Designing a minibinder against an amidohydrolase family protein

A tryptophan marks this site on the target, an amidohydrolase family protein from Pseudomonadota. It lies in a hydrophobic patch between a helix and the first strand of the chain shown, which may be one domain of the full protein. Every structure and binding effect described here is a computational prediction, and none has been measured.

Target: GIRGIRFNLTRPGGAGAELIKPLAERVAGLGWHVQIHMTAEGILENLPKISGLPTDLVIDHMGRIPGDMGTAHAAYAAILGLIDAGNTWVKLSGVYHESTVGPPSYSDRAAVGAAFAQAAPERMLWGSDWPHPTASRGEVPMPDDAAMMDLFASWVPRQRDRKRILVDNPAALYGF

Starting binder, 72 residues: GRVLLEINQDPASPRALRLRERLPPEIREQIFGDDPELLDQAKRAVSFIFVVRGDPADYANGDYDEDELLRR

Predicted structure:
Amino acid sequence: GIRGIRFNLTRPGGAGAELIKPLAERVAGLGWHVQIHMTAEGILENLPKISGLPTDLVIDHMGRIPGDMGTAHAAYAAILGLIDAGNTWVKLSGVYHESTVGPPSYSDRAAVGAAFAQAAPERMLWGSDWPHPTASRGEVPMPDDAAMMDLFASWVPRQRDRKRILVDNPAALYGF
Amino acid sequence: GRVLLEINQDPASPRALRLRERLPPEIREQIFGDDPELLDQAKRAVSFIFVVRGDPADYANGDYDEDELLRR
């Protein structure tokens, strides 16, 4: 079933950030969440528009924090602040976004994922679509599940935190 | 195995547009109202998040059951 609306605000001409609060207000009664895909700079510029929503908020792709800045980027602290406000989740996905190191390790972006999981494991989600199956576009084959699990385990070494992120957190967010 | 799968699309994709048109009318009106300008703005930036319990292999090539996605 439908559980939320997603704003993709990373493209030129994507001036839809002003829609976030009005649409969040309209879907709050449905029990839906709002998910945003923004750059790290976009999150900082639009922080007032994504703060205080009447829905849960999911930050896609770890806020696209550049790997070469990592947790030193101001967006990392801003996202932790949103988490502390009590309605925000971070999806551990899109490791390829803004990675300077690149494949196969993506170790600069992976360090950001590990930092989020260490700071707030109770607010993390893992995307099974990594590198995501954009099946609607037909661009990506099924991901190698063993490689994805190895990557996830390297970010989240404690089994209790992995169970939380894979099972408990999505159940809480999606209502299962 | 069977897991919770989040399914989303490019907001401008033909599937995203088709699924938007297939929303129950009362839900579409609640979200967009009778506001054609809001609906037009959302086409480029907004898509719906669908969650199903299923096997990722069944969804990998984009053969989603749209009736299942729209089921409450």

The binder's second strand, V46 to V51, runs along target residues G1 to F7, held by backbone hydrogen bonds. Binder I27 and F48 rest against the tryptophan, W32, while the binder's second and third helices cover target L19, L23, R26, V27 and L30. From the binder's first strand, L4 meets target P170 and F176, and E6 reaches a polar cluster.

All edits are to the binder. Each variant is compared with the parent, the best design up to that point.

Rate E6K+L23E: helps, hurts, or neutral? Prediction: Hurts, by a large margin. In the parent, binder E6 forms a salt bridge with target K91 and hydrogen bonds with Q35 and Y174, and binder L23, in a loop, grazes target I2. The variant has no reliable modelled placement, so its contacts cannot be read. A lysine facing K91 would replace attraction with repulsion, and a glutamate would suit I2 poorly, but their shares of the loss are unknown.

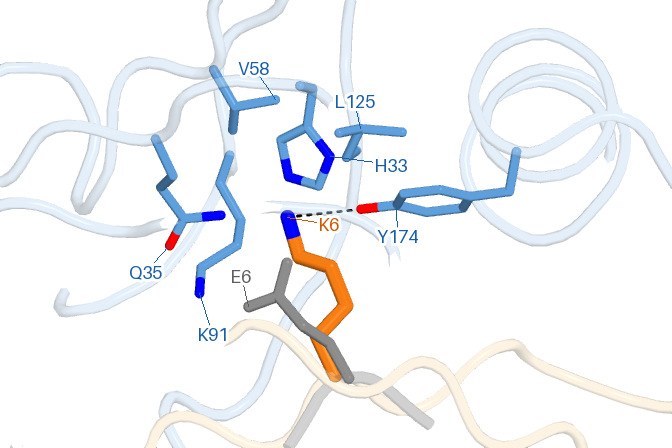
E6K among target Q35, K91, Y174 and their neighbours, with the old side chain gray, the new one orange and target residues blue. These views use one predicted model apiece and draw its polar contacts as dashes; the text goes by what most predictions agree on, which may be fewer bonds.

Does Q30R+Q41A+V51A bind the target better than the parent? Prediction: No, binding is on a par. In the binder's second helix, R30 still touches target L30 but lacks the glutamine's hydrogen bond to the R26 backbone. A41, in the third helix, still meets target L19. A51 keeps the valine's backbone bond to target G1 and its contacts with R3, Y174 and F176, which suggests that a small side chain is enough there. The parent stays.

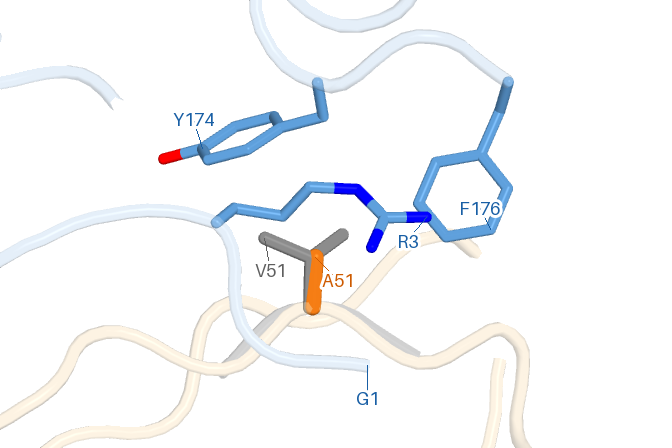
V51A beside target G1, R3, Y174 and F176.

Is L23I+I49V worth synthesizing if the goal is tighter binding? Prediction: Probably not; binding looks unchanged. Binder I23 sits more fully against target I2 than the leucine does. In the pairing strand, V49 keeps the backbone bonds to target R3 and G4, still touches G4, I5, R6 and H33, and adds Q35. Isoleucine and valine are both branched hydrophobic residues that favor strands, which may be why the swap is tolerated. Neither edit is kept.

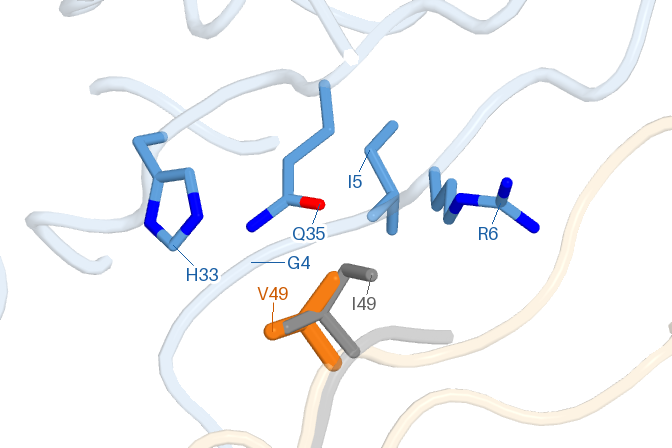
I49V with target G4, I5, R6, H33 and Q35.

Does L5Y+I27R+A60M represent an improvement in binding? Prediction: No, a regression. Binder position 5 has no lasting target contact in either form, and M60 merely brushes target P131 and P133. R27 lies against target L30 and W32 as the isoleucine does, but nearby binder Q30 and I31 lose their hydrogen bonds to R26. A charge on this hydrophobic patch may unsettle the helix, though I27R is not tested alone.

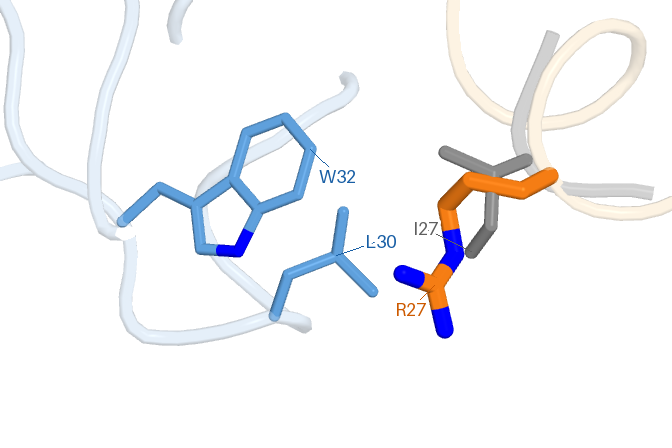
I27R against target L30 and W32.

Rate R15Y+Y64L+E68L: helps, hurts, or neutral? Prediction: Hurts. Binder Y64, in a loop, rests on target A135, and the shorter leucine loses that contact. Position 15 stays off the target, and position 68 only skims target G1 before and after. The missing aromatic contact is a plausible cause, but the other edits could also matter through the binder's own fold.

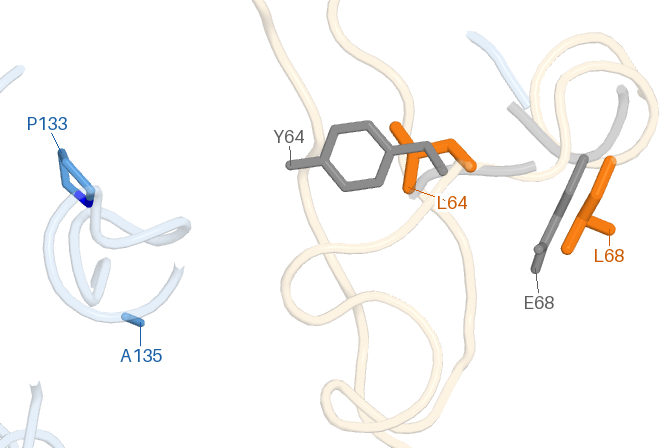
Y64L and E68L, with target P133 and A135.

Compared with the parent, does A45D have improved binding? Prediction: Yes, binding improves. This loop position leads into the binder's pairing strand. The aspartate keeps the alanine's backbone hydrogen bond with target N8 and adds contact with L9. A short polar side chain seems to suit this loop edge, where backbone groups offer hydrogen-bonding partners. The gain belongs to this single edit, and the variant becomes the parent.

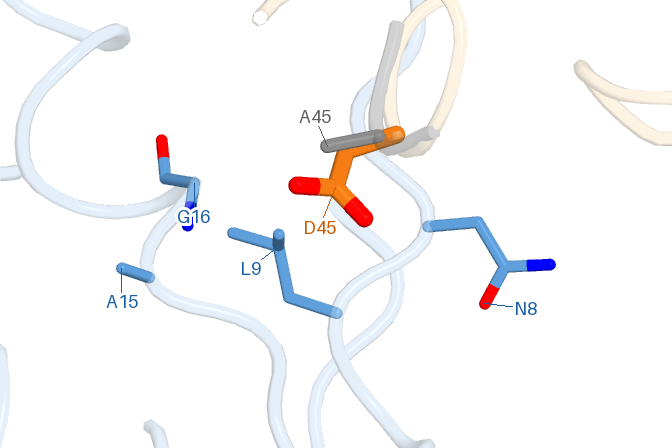
A45D near target N8, L9, A15 and G16.

Is Q41R+L70F worth making for tighter binding? Prediction: Yes, likely worth it. In the binder's last helix, L70 hardly reaches target I2, whereas the larger phenylalanine settles against it. R41 has less contact with target L19 than the glutamine does. Elsewhere, binder L69 gains a backbone bond with target G1, I31 reaches L30, and I49 reaches Q35. Better cover of the hydrophobic I2 is an attractive explanation, but the edits are not separated. Both are carried forward.

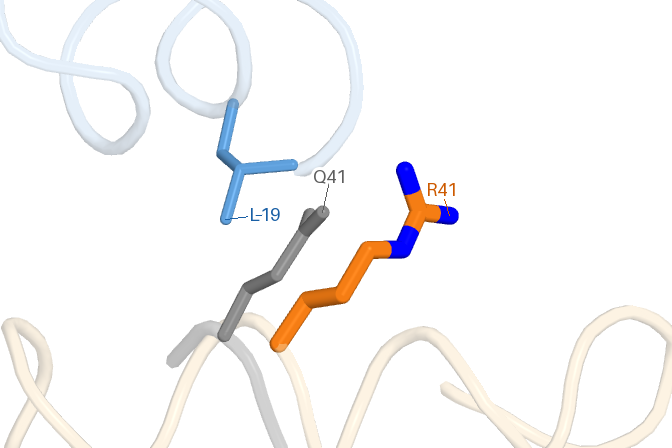
Q41R beside target L19.

Is R20L+F32L+V51Y an improvement on the parent? Prediction: No, binding regresses. Binder position 20, in the first helix, stays clear of the target. F32, in the second helix, lightly touches target L23 and R26, and the leucine brushes only R26. Y51 keeps the valine's contacts and adds hydrogen bonds to target H33 and Y174, but binder E6 loses its bond to Y174 and I49 loses contact with H33. The tyrosine may be taking partners from its neighbours.

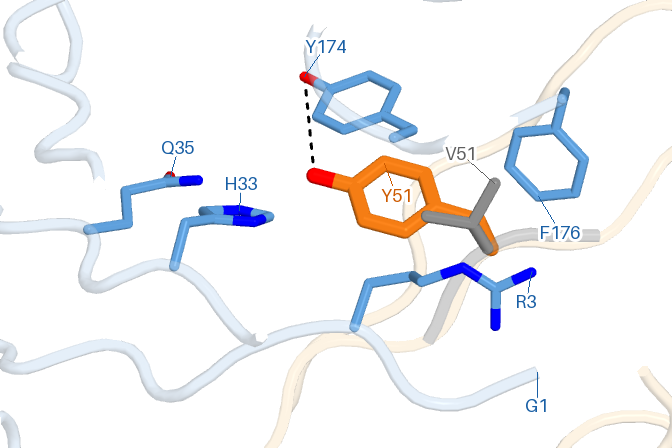
V51Y among target G1, R3, H33, Q35, Y174 and F176.

Rate I7L+R20L+F32L: helps, hurts, or neutral? Prediction: Helps. In the binder's first strand, L7 gives up the isoleucine's contact with target W130, and L20 again makes no contact. This time L32 forms a hydrogen bond to target R26 through its backbone, so the leucine may act by letting the helix sit differently. No edit can be credited alone, but the previous variant shares R20L+F32L, which casts suspicion on its V51Y. I7L+R20L+F32L joins the parent.

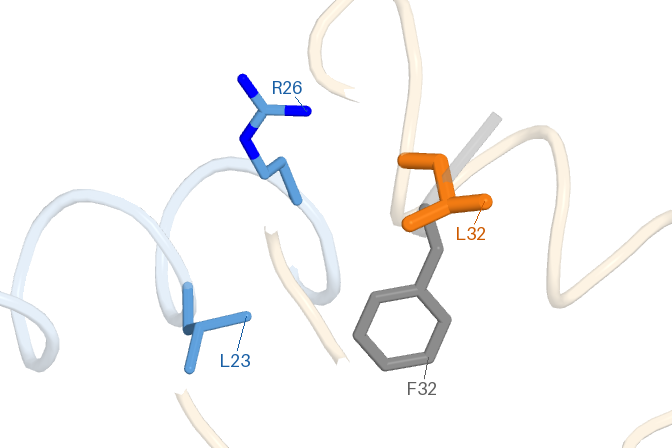
F32L next to target L23 and R26.

Does D10N+A16Q+V51Y bind better than the parent? Prediction: No, binding declines sharply. Binder positions 10, in a loop, and 16, in the first helix, have no stable target contact before or after. Y51 adds contact with target H33, and binder E6 again loses its bond to Y174. Binder L4 shifts from target P170 to Y174, and P11 leaves target N8. These changes suggest a disturbed fit around the binder's first strand without identifying the cause.

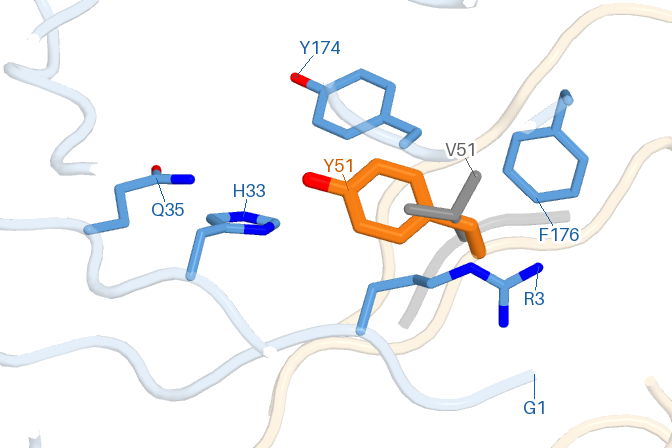
V51Y with target G1, R3, H33, Q35, Y174 and F176.

Is N8D+L38I+V51Y worth synthesizing for tighter binding? Prediction: No, it probably binds far worse. Binder N8, in a loop, only grazes target R6, K91 and D129. The aspartate gains a salt bridge with R6 and a backbone bond with W130, but sits near the like charges of target D60 and D129. I38, in the third helix, loses the leucine's hold on target L23 and R26, and Y51 loses F176. Binder L32 also loses its bond to R26, as does D34, which has a salt bridge there in the parent. Repulsion and poorer packing may both contribute.

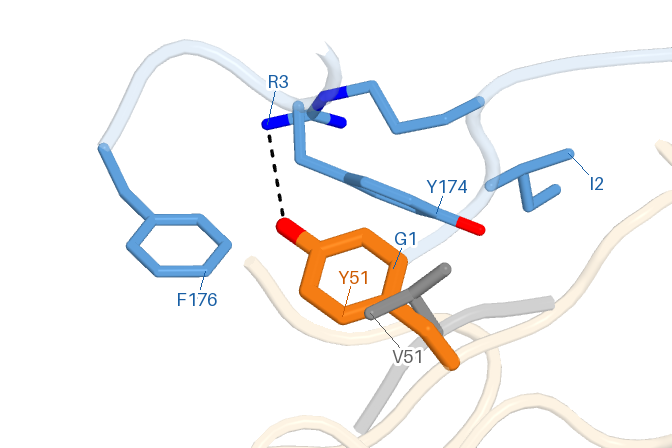
V51Y alongside target G1, I2, R3, Y174 and F176.

Does A16Q on its own represent an improvement? Prediction: No, a large regression. Neither side chain touches the target steadily, so direct contacts do not explain it. Binder L32, D34 and L38 all lose their interactions with target R26, while Q30 bonds to its backbone and R41 gains contacts with A15 and L19. The small alanine may be needed for the binder's own packing. This edit could also account for much of the loss with D10N+A16Q+V51Y.

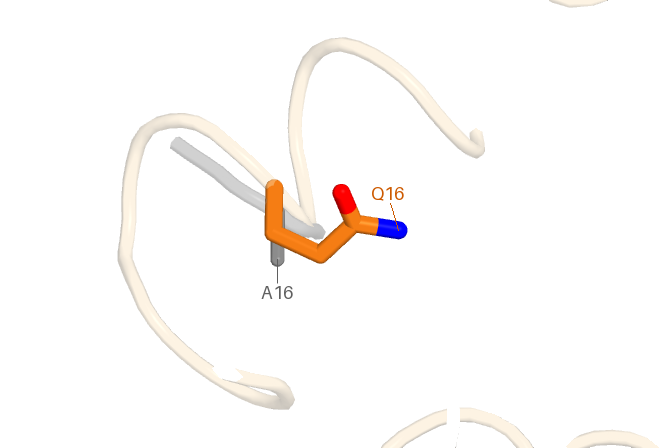
A16Q, with no target residue close enough to be drawn.

Rate A12E: helps, hurts, or neutral? Prediction: Neutral. This binder loop position makes no lasting target contact as alanine or glutamate, and probably leaves the charge in solvent. Binder D45 gains a salt bridge with target R11, with no clear computed benefit. The edit is not kept.

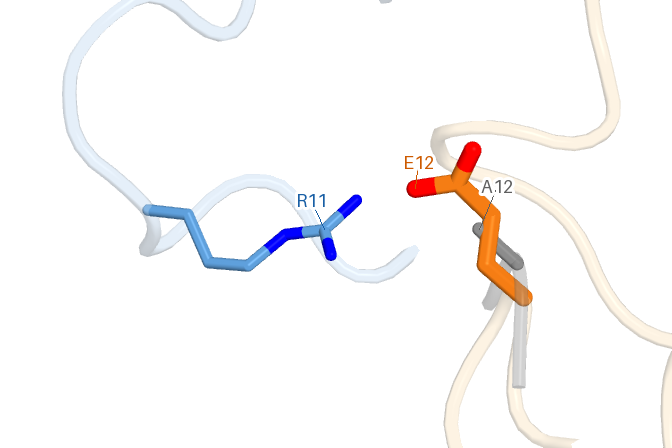
A12E with target R11.

Compared with the parent, does V51Y alone improve binding? Prediction: No, binding declines. The tyrosine keeps the backbone bond to target G1 and the contacts with R3, Y174 and F176, and adds packing against G1 and I2. Farther away, binder L32, D34 and L38 lose their interactions with target R26. Since alanine is tolerated here in an earlier combination, the likely problem is bulk: the ring may fit only if the binder shifts.

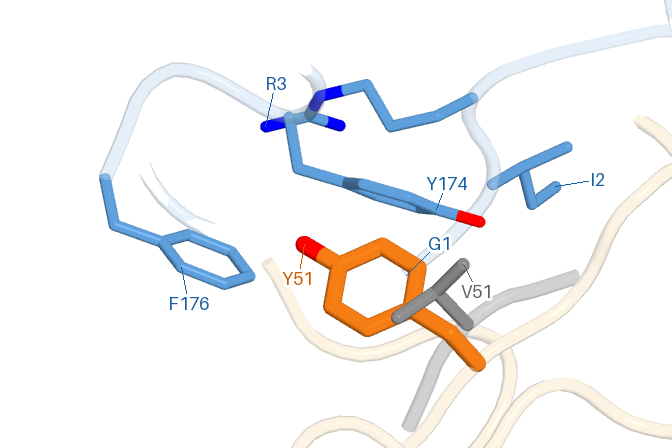
V51Y against target G1, I2, R3, Y174 and F176.

Is L4K+L38M+S47V worth making if the goal is tighter binding? Prediction: No, it probably binds much worse. Binder K4 touches target Y174 and F176 and bonds to the F176 backbone, but loses the leucine's contact with P170. M38 moves from target L23 and R26 to L19, and binder L32 and D34 lose their bonds to R26. In the pairing strand, V47 keeps the serine's backbone bond with target R6 and adds side-chain contact. A charge on a hydrophobic patch and a displaced helix contact are both plausible costs.

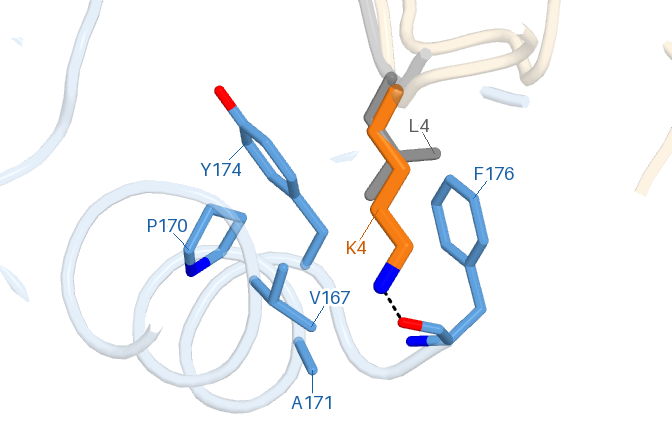
L4K among target V167, P170, A171, Y174 and F176.

Does N8D+V51Y+G62A represent an improvement in binding? Prediction: No, a large regression. Binder D8 again forms a salt bridge with target R6. Y51 touches target H33 and hydrogen bonds to Y174 but loses F176, and loop position 62 stays off the target. The loss exceeds that predicted for V51Y alone, so one or both of the other edits probably add to it.

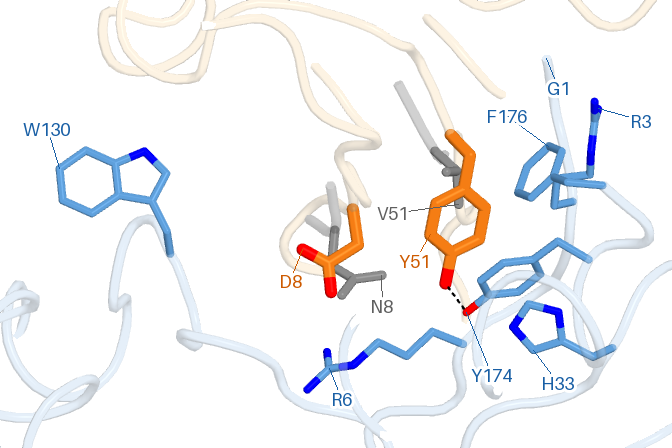
V51Y and N8D with target G1, R3, R6, H33, W130, Y174 and F176.

Rate G62A alone: helps, hurts, or neutral? Prediction: Hurts. The glycine has no steady target contact, and the alanine just brushes target W130. Binder L4 gains contact with target Y174 and binder N8 bonds to R6, so the contacts do not explain the decline. The loop may need a backbone shape that glycine adopts more easily.

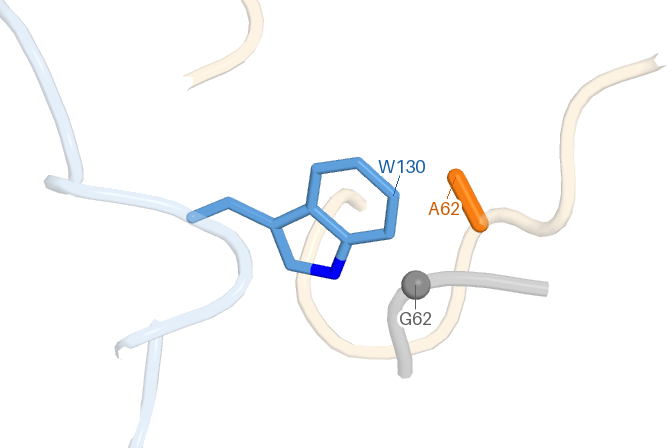
G62A near target W130, with the old binder laid onto the new pose.

The best design overall carries I7L+R20L+F32L+Q41R+A45D+L70F. It is predicted to bind far better than the start, and its modelled interface is confident.

Final binder: GRVLLELNQDPASPRALRLLERLPPEIREQILGDDPELLDRAKRDVSFIFVVRGDPADYANGDYDEDELFRR

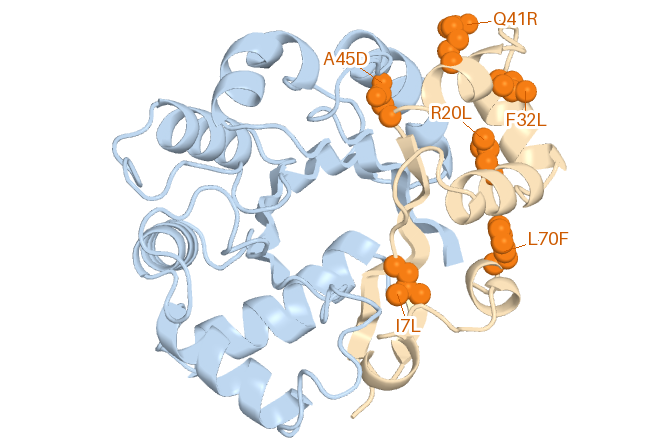
The final complex, with the target pale blue, the binder pale orange and side chains that differ from the start as orange spheres.

The predictions favor a binder that pairs its backbone with target G1 to N8 and covers the neighbouring surface with hydrophobic side chains. That means isoleucine or valine at binder position 49, valine or perhaps alanine at 51, and V46, F48, F50 and F70 over target I2, I5, F7 and W32. The best model also keeps binder L4 on target P170 and F176, I27 and I31 on L30 and W32, and L38 on L23 and R26.

Among polar contacts, the predictions favor aspartate at binder position 45, beside target L9 and the G16 backbone. They also support keeping binder E6 facing target K91, Q35 and Y174, and the L32 backbone and D34 facing R26.

The clearest things to avoid, each predicted to weaken binding alone, are tyrosine at binder position 51, glutamine in place of A16 and alanine in place of G62. Positive charges at 4, 6 or 27, aspartate at 8 and replacements for L38 or Y64 are suspect, though seen only in combinations. In these models, an added hydrogen bond or salt bridge is no guarantee of a gain, and a residue away from the target can still matter greatly.